Mutating a nanobody against an Rrf2 family regulator

The target is an Rrf2 family transcriptional regulator from a Chloroflexota bacterium.

Target sequence: MLSRRADYGVRAMLDVALQSPTNRLVVAEIAERQSIPAHFLAKIVPRLARAGLLQTSLGASGGVTLAVPADQITLLQIIEAIDGPLTLNLCSIDPIQCHQSKDCVLLDVWCNAQTKLNETLAQTRLVDLVAHQRRVASENKS

Starting nanobody, numbered sequentially along the chain: EVQLVESGGGVVQPGGSLRLSCVASRIIYRLNIVAWYRQTPGNQRDWLATIFSDDSTNYADSVKGRFTVSRDNAKNTVYLQMNSLRPEDTALYYCRDLWRGYWGQGTLVTVSS

All structures and binding effects described here are computational predictions, not measurements.

Trial 1. We model F52Y+N58Y, and it appears to impair binding severely. In the parent's CDR2, Phe52 lies against target Gln77, while Asn58 hydrogen-bonds to that glutamine and packs on target Val68. The variant has no reliable pose, so its contacts cannot be read. A tyrosine ring may fit poorly where the small amide of Asn58 sits, though either mutation could be responsible.

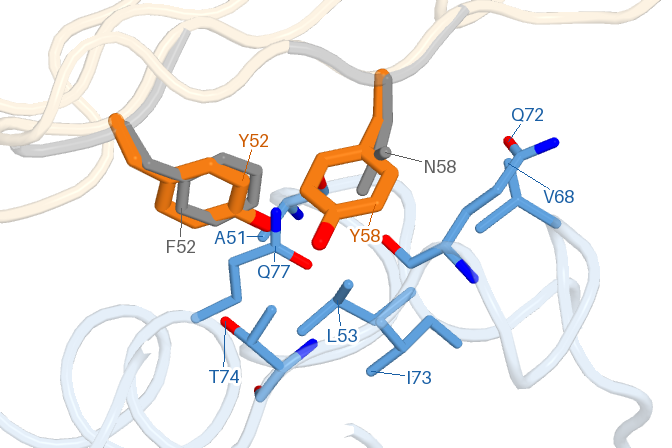
F52Y+N58Y laid onto the parent's pose near target Val68 and Gln77, with old side chains in gray, new ones in orange and target residues in blue. In every panel, a dashed line is a polar contact in that particular model; the discussion ignores those that don't recur across predictions.

Trial 2. With N32V+L98F, the predicted affinity falls. In CDR1, Val32 keeps the packing that Asn32 had on target Pro85. In CDR3, Phe98 retains the leucine's contacts with target Arg50 and Ala51 and adds Arg47 and Ala81, but its backbone hydrogen bond moves from Arg50 to Arg47. Binder Ser53 also gains a backbone hydrogen bond to target Glu80. These mostly added contacts do not explain the decline.

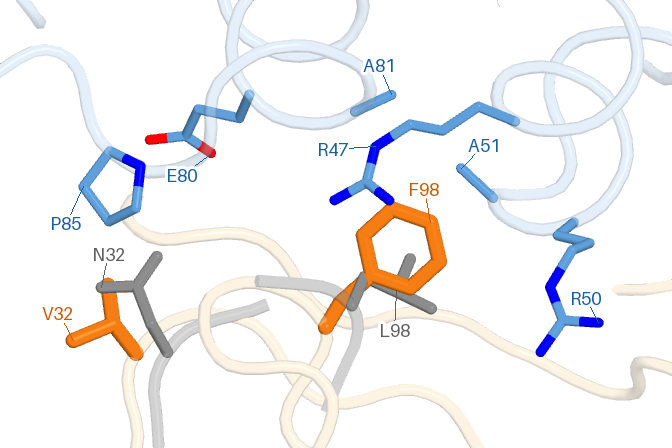
N32V+L98F with target Arg47, Arg50, Ala51, Ala81 and Pro85.

Trial 3. After S56R+Y59H, the binder is predicted to hold the target far more loosely than the parent does. Both positions are in CDR2, and residue 59 only grazes target Val68 before and after. Arg56 rests on target Thr74 and gives up the serine's hydrogen bond to target Gln77, which also loses its bond to binder Asn58. Stripping Gln77 of both partners probably outweighs the new packing of binder Thr50 on target Ala51.

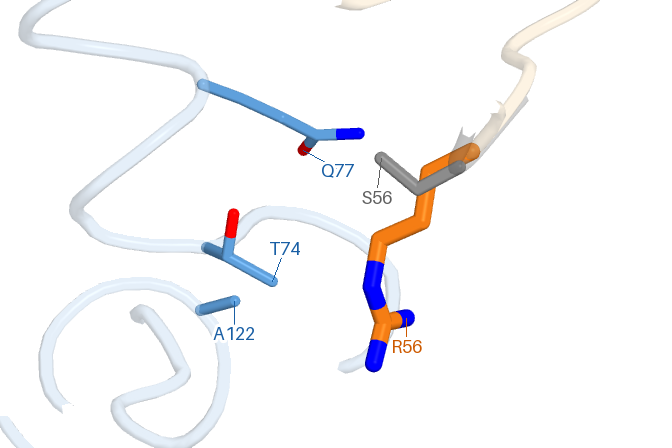
S56R with target Thr74, Gln77 and Ala122.

Trial 4. Here we model R30G+S53P, which appears to weaken binding greatly. The parent's Arg30, in CDR1, merely brushes target Ile93 and Asp94, whereas Ser53, in CDR2, hydrogen-bonds to target Glu80. No trustworthy complex emerges. Proline has neither a hydroxyl nor a backbone NH to offer a carboxylate, making it the likelier culprit, although glycine could also loosen CDR1.

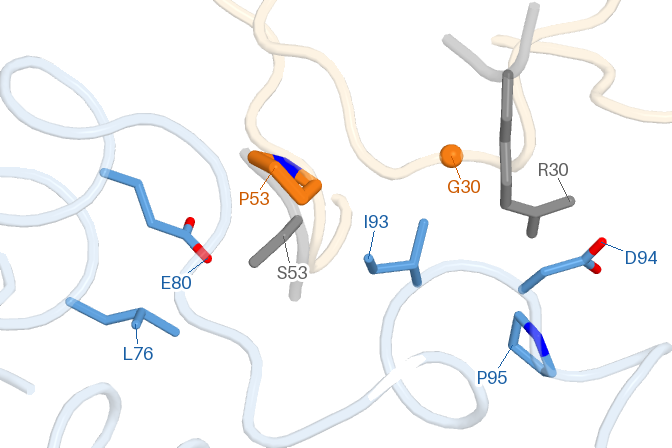
R30G+S53P with target Leu76, Glu80, Ile93 and Asp94.

Trial 5. With S53Y+N58Q, the computed affinity drops steeply. The parent uses binder Ser53 and Asn58 to hydrogen-bond to target Glu80 and Gln77 respectively, about a turn apart on one helix. Both replacements could still form such bonds, yet the variant cannot be placed with confidence. Their longer side chains may overshoot partners that the originals reach comfortably.

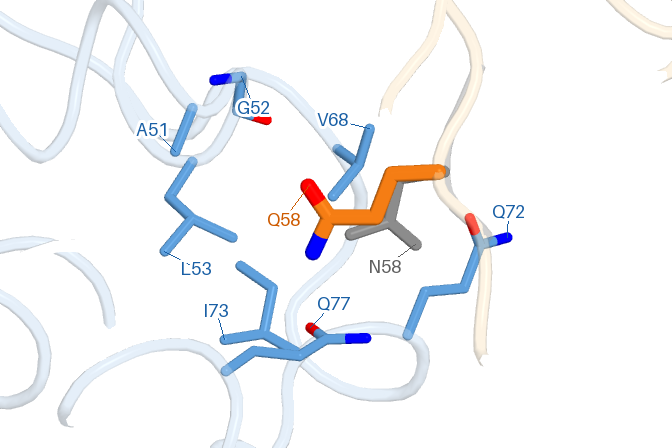
N58Q laid onto the parent's pose, with target Val68, Gln72 and Gln77.

Trial 6. After N32Y+W99P, the modeled grip on the target is much looser than the parent's. Binder Asn32 packs on target Pro85, and Trp99 in CDR3 covers both Gly84 and Pro85. The new pose is too uncertain to interpret. An indole suits the flat patch a glycine and proline present, so trading it for a small, rigid ring plausibly hurts, whatever Tyr32 contributes.

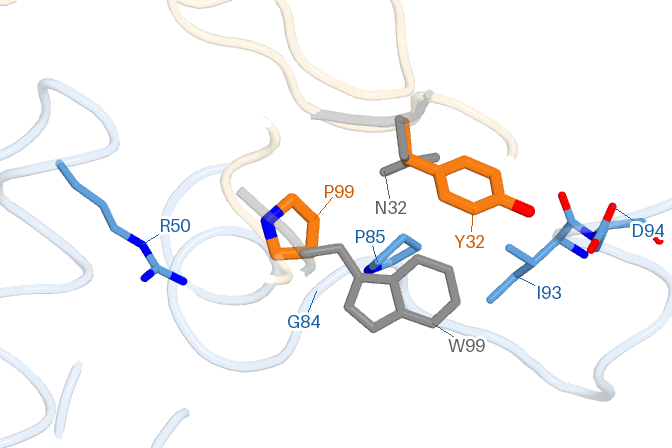
N32Y+W99P laid onto the parent's pose, with target Gly84 and Pro85.

Trial 7. Modeling R30Q+S56N suggests a large loss of binding. Binder Gln30 loses the arginine's faint contact with target Ile93 and Asp94, and Asn56 only skims target Gln77, to which the serine was hydrogen-bonded. Binder Trp99 picks up packing on target Asp83, apparently too little to compensate. As in trial 3, the decline accompanies a broken bond to Gln77, suggesting that polarity alone is not enough at position 56.

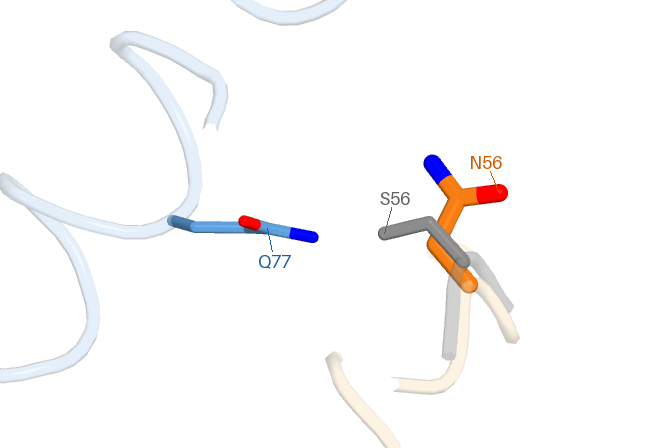
S56N with target Gln77.

Trial 8. With I33F+Y59F, the predicted affinity rises. In CDR1, Ile33 packed only on target Glu80, while Phe33 also reaches Ala51 and Ala81, where short side chains leave room for a ring. Binder Phe52 now packs on Glu80 too, and Ser53 adds a backbone hydrogen bond to it, although Asn32 leaves target Pro85. Binder residue 59 still just brushes target Val68, so Phe33 is the more plausible source of the gain. Both mutations pass into the new parent.

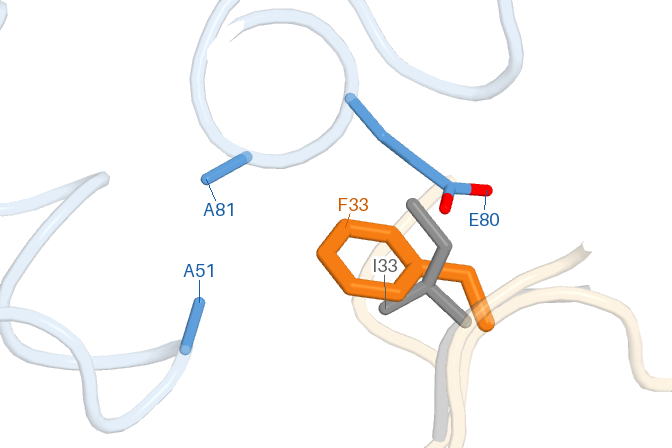
I33F with target Ala51, Glu80 and Ala81.

Trial 9. After S56P+F59G, the binder is expected to hold on far more weakly than the parent, and no dependable pose is found. Proline cannot reproduce the hydrogen bond from binder Ser56 to target Gln77. Binder Phe59 hardly meets target Val68, so any cost of glycine there may come from destabilizing the nanobody's own strand.

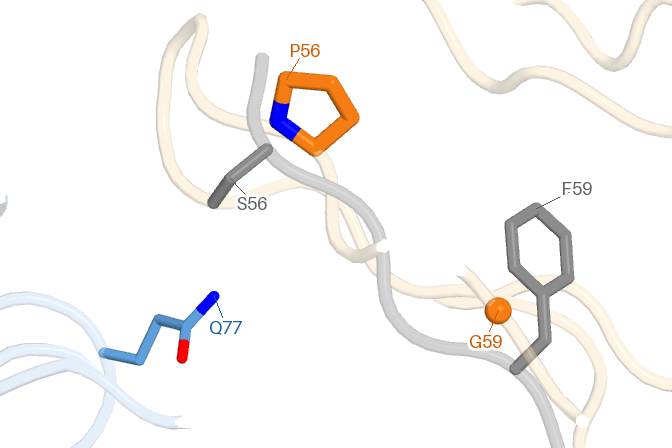
S56P+F59G with target Gln77.

Trial 10. The modeled pair is A35K+L98R, and it appears to damage binding badly. Binder Ala35, at the end of CDR1, lightly touches target Arg50. Binder Leu98 packs on Arg50 and Ala51 and hydrogen-bonds to Arg50 through its backbone. The variant has no credible pose, but two long, positive side chains beside that arginine, with binder Arg96 already close, would likely bring both crowding and repulsion.

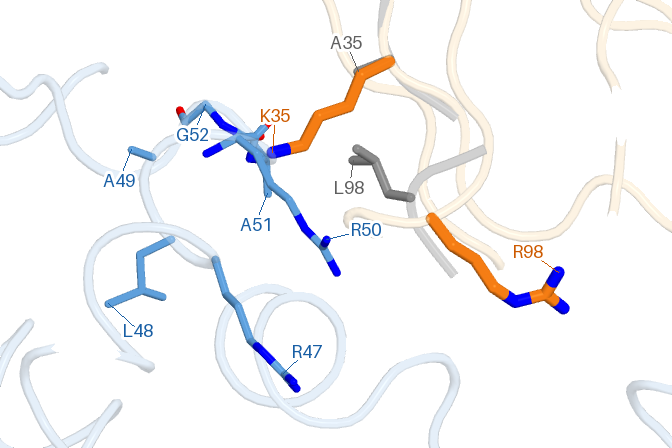
A35K+L98R laid onto the parent's pose, with target Arg47, Arg50 and Ala51.

Trial 11. With F59Y+R100E, the computed affinity goes up. Binder residue 59 returns to tyrosine and stays marginal against target Val68. In CDR3, the parent's Arg100 forms a salt bridge with target Asp94, whereas Glu100 has no lasting contact with the target. The contacts do not account for the improvement, though a less positive CDR3 might sit more easily near target Arg47 and Arg50. This variant becomes the parent, with Phe33 retained.

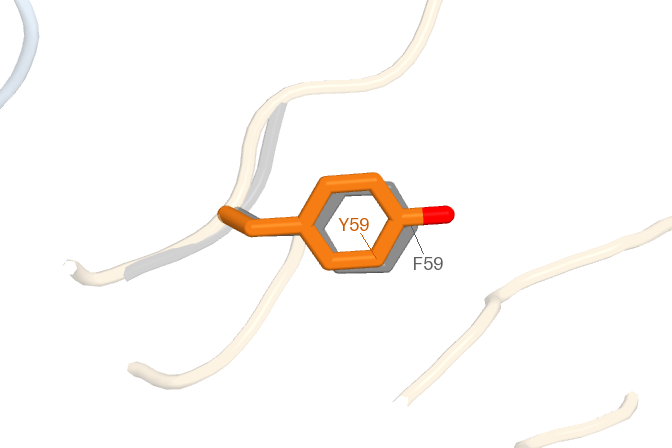
F59Y, with no target residue close enough to be drawn.

Trial 12. After F52W+L98A, the binder is predicted to hold the target more tightly than the parent does. Binder Phe52 packed on target Leu53 and Gln77, and the broader Trp52 extends this to Ala51, Glu80 and Ala81. Binder Ala98 gives up the leucine's packing and backbone hydrogen bond, only grazing target Arg47 and Arg50. Its neighbors engage instead, with Arg96 packing on Arg50 and the Trp99 backbone bonding to Arg47. Binder Asn58 also gains a hydrogen bond to the backbone of target Gln72. The indole probably fills the surface better while alanine may let CDR3 settle, but their effects cannot be separated. Both are carried forward.

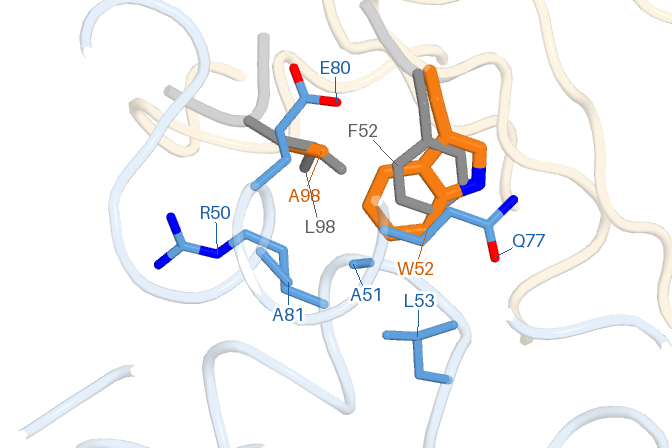
F52W+L98A with target Arg50, Ala51, Leu53, Gln77, Glu80 and Ala81.

Trial 13. We model T50L+S56N, and binding appears to suffer heavily. In the parent's CDR2, Thr50 hydrogen-bonds to the backbone of target Ala51, and Ser56 bonds to target Gln77. The variant's placement is unreliable. Leucine has no hydroxyl, and Asn56 failed to keep the serine's bond in trial 7, so two polar anchors may be lost together.

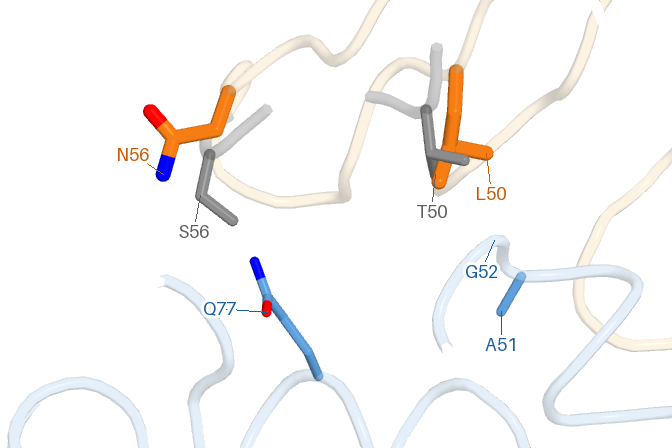
T50L+S56N with target Ala51, Gly52 and Gln77.

Trial 14. With N58D+D97T, the predicted affinity falls sharply, and no convincing complex forms. Binder Asn58 hydrogen-bonds to both target Gln77 and the backbone of Gln72. Aspartate has nearly the same shape but lacks the amide's donor group, which may be what this site needs. Binder Asp97, in CDR3, has only a glancing contact with target Arg50, although removing its negative charge could also matter.

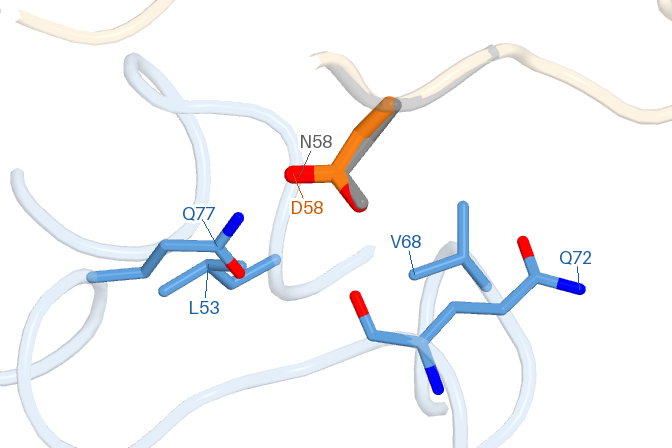
N58D laid onto the parent's pose, with target Val68, Gln72 and Gln77.

Trial 15. After S56K+G101Q, the modeled hold is looser than the parent's. Binder Lys56 trades the serine's hydrogen bond to target Gln77 for light touches on Thr74, Gln77 and Ala122, and Gln101 in CDR3 loses the glycine's slight contact with target Arg50. Hydrogen bonds from binder Asn58, Lys64 and Trp99 to target Gln77, Gln72 and Arg47, respectively, also disappear. CDR1 gains some ground, with Tyr29 packing on target Ile93, Asn32 on Gly84, and the Phe33 backbone bonding to Glu80. The binder seems to shift toward CDR1 at the expense of its CDR2 anchors.

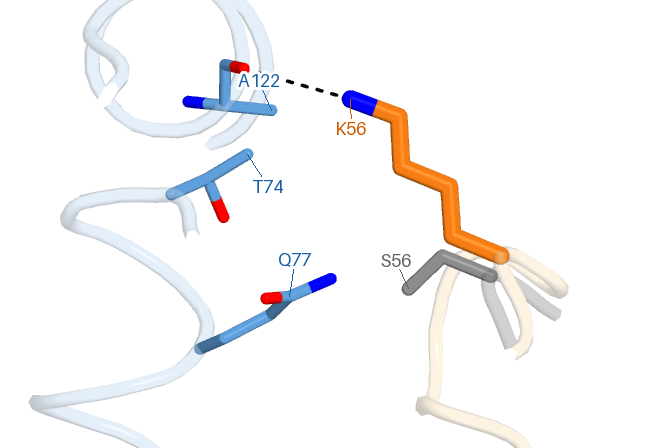
S56K with target Thr74, Gln77 and Ala122.

Trial 16. Modeling F33W+T50V points to much weaker binding, without a pose we can trust. Binder Phe33 fits against target Ala51, Glu80 and Ala81, and a tryptophan may be too large there with Trp52 already on the same residues. Valine matches the shape of binder Thr50 but cannot make its hydrogen bond to the backbone of target Ala51. Either change could be at fault.

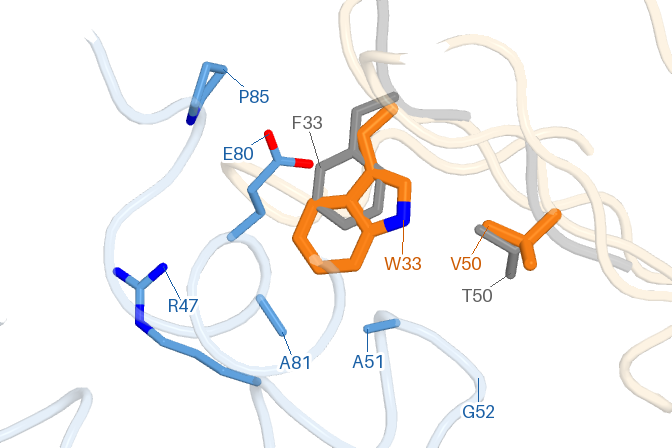
F33W+T50V with target Ala51, Gly52, Glu80 and Ala81.

Trial 17. With T50V+W52Q, the computed affinity plunges, and the pose is again unresolved. Val50 removes the binder hydroxyl that bonds to target Ala51. Gln52 replaces the indole spanning target Ala51, Leu53, Gln77, Glu80 and Ala81 with a slim, polar side chain that is unlikely to cover the same surface. Valine was never tried alone, so its share is uncertain.

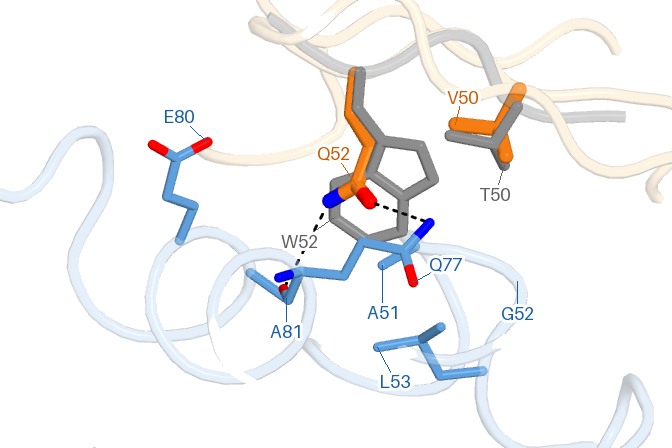
T50V+W52Q with target Ala51, Leu53, Gln77, Glu80 and Ala81.

The best design overall comes from trial 12 and differs from the start by I33F+F52W+L98A+R100E. It is predicted to bind far better than the starting nanobody, with a confidently modeled interface.

Final sequence: EVQLVESGGGVVQPGGSLRLSCVASRIIYRLNFVAWYRQTPGNQRDWLATIWSDDSTNYADSVKGRFTVSRDNAKNTVYLQMNSLRPEDTALYYCRDAWEGYWGQGTLVTVSS

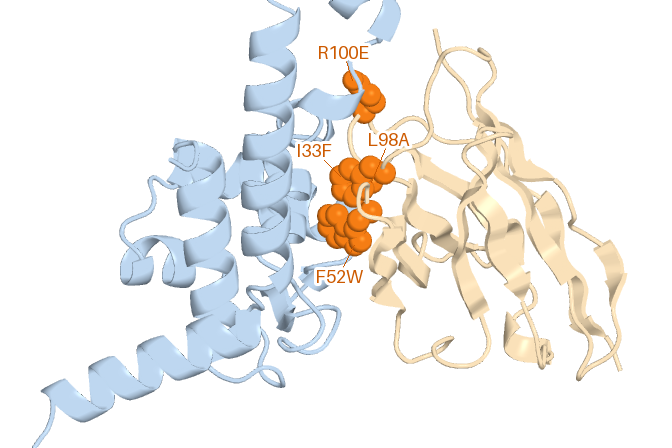
The whole final complex, with the target in pale blue, the binder in pale orange and the side chains that differ from the start as orange spheres.

The predictions favor aromatic packing surrounded by short polar side chains, though mutations came in pairs and single-position preferences remain inferences. At the center, binder Phe33 and Trp52 cover target Ala51, Glu80 and Ala81, bridging two helices. Around them, binder Thr50 bonds to the backbone of target Ala51, Ser53 to Glu80, and Ser56 and Asn58 to Gln77. Every variant that replaced one of these four fared worse, even when the change looked conservative.

In CDR3, the predictions favor Trp99 lying across target Ile82 through Pro85, with its backbone bonded to target Arg47 and Arg50. Beside it, the best design has a small residue at 98 and glutamate at 100, so the salt bridge to target Asp94 appears dispensable. The framework contributes too, though it was not varied: Tyr37 bonds to the backbone of target Arg50, Trp47 packs on target Gly52 and Val68, and Lys64 bonds to target Gln72. The models argue against extra positive charge near target Arg50, proline at the contact positions, and longer side chains in place of the compact hydrogen-bonding residues of CDR2.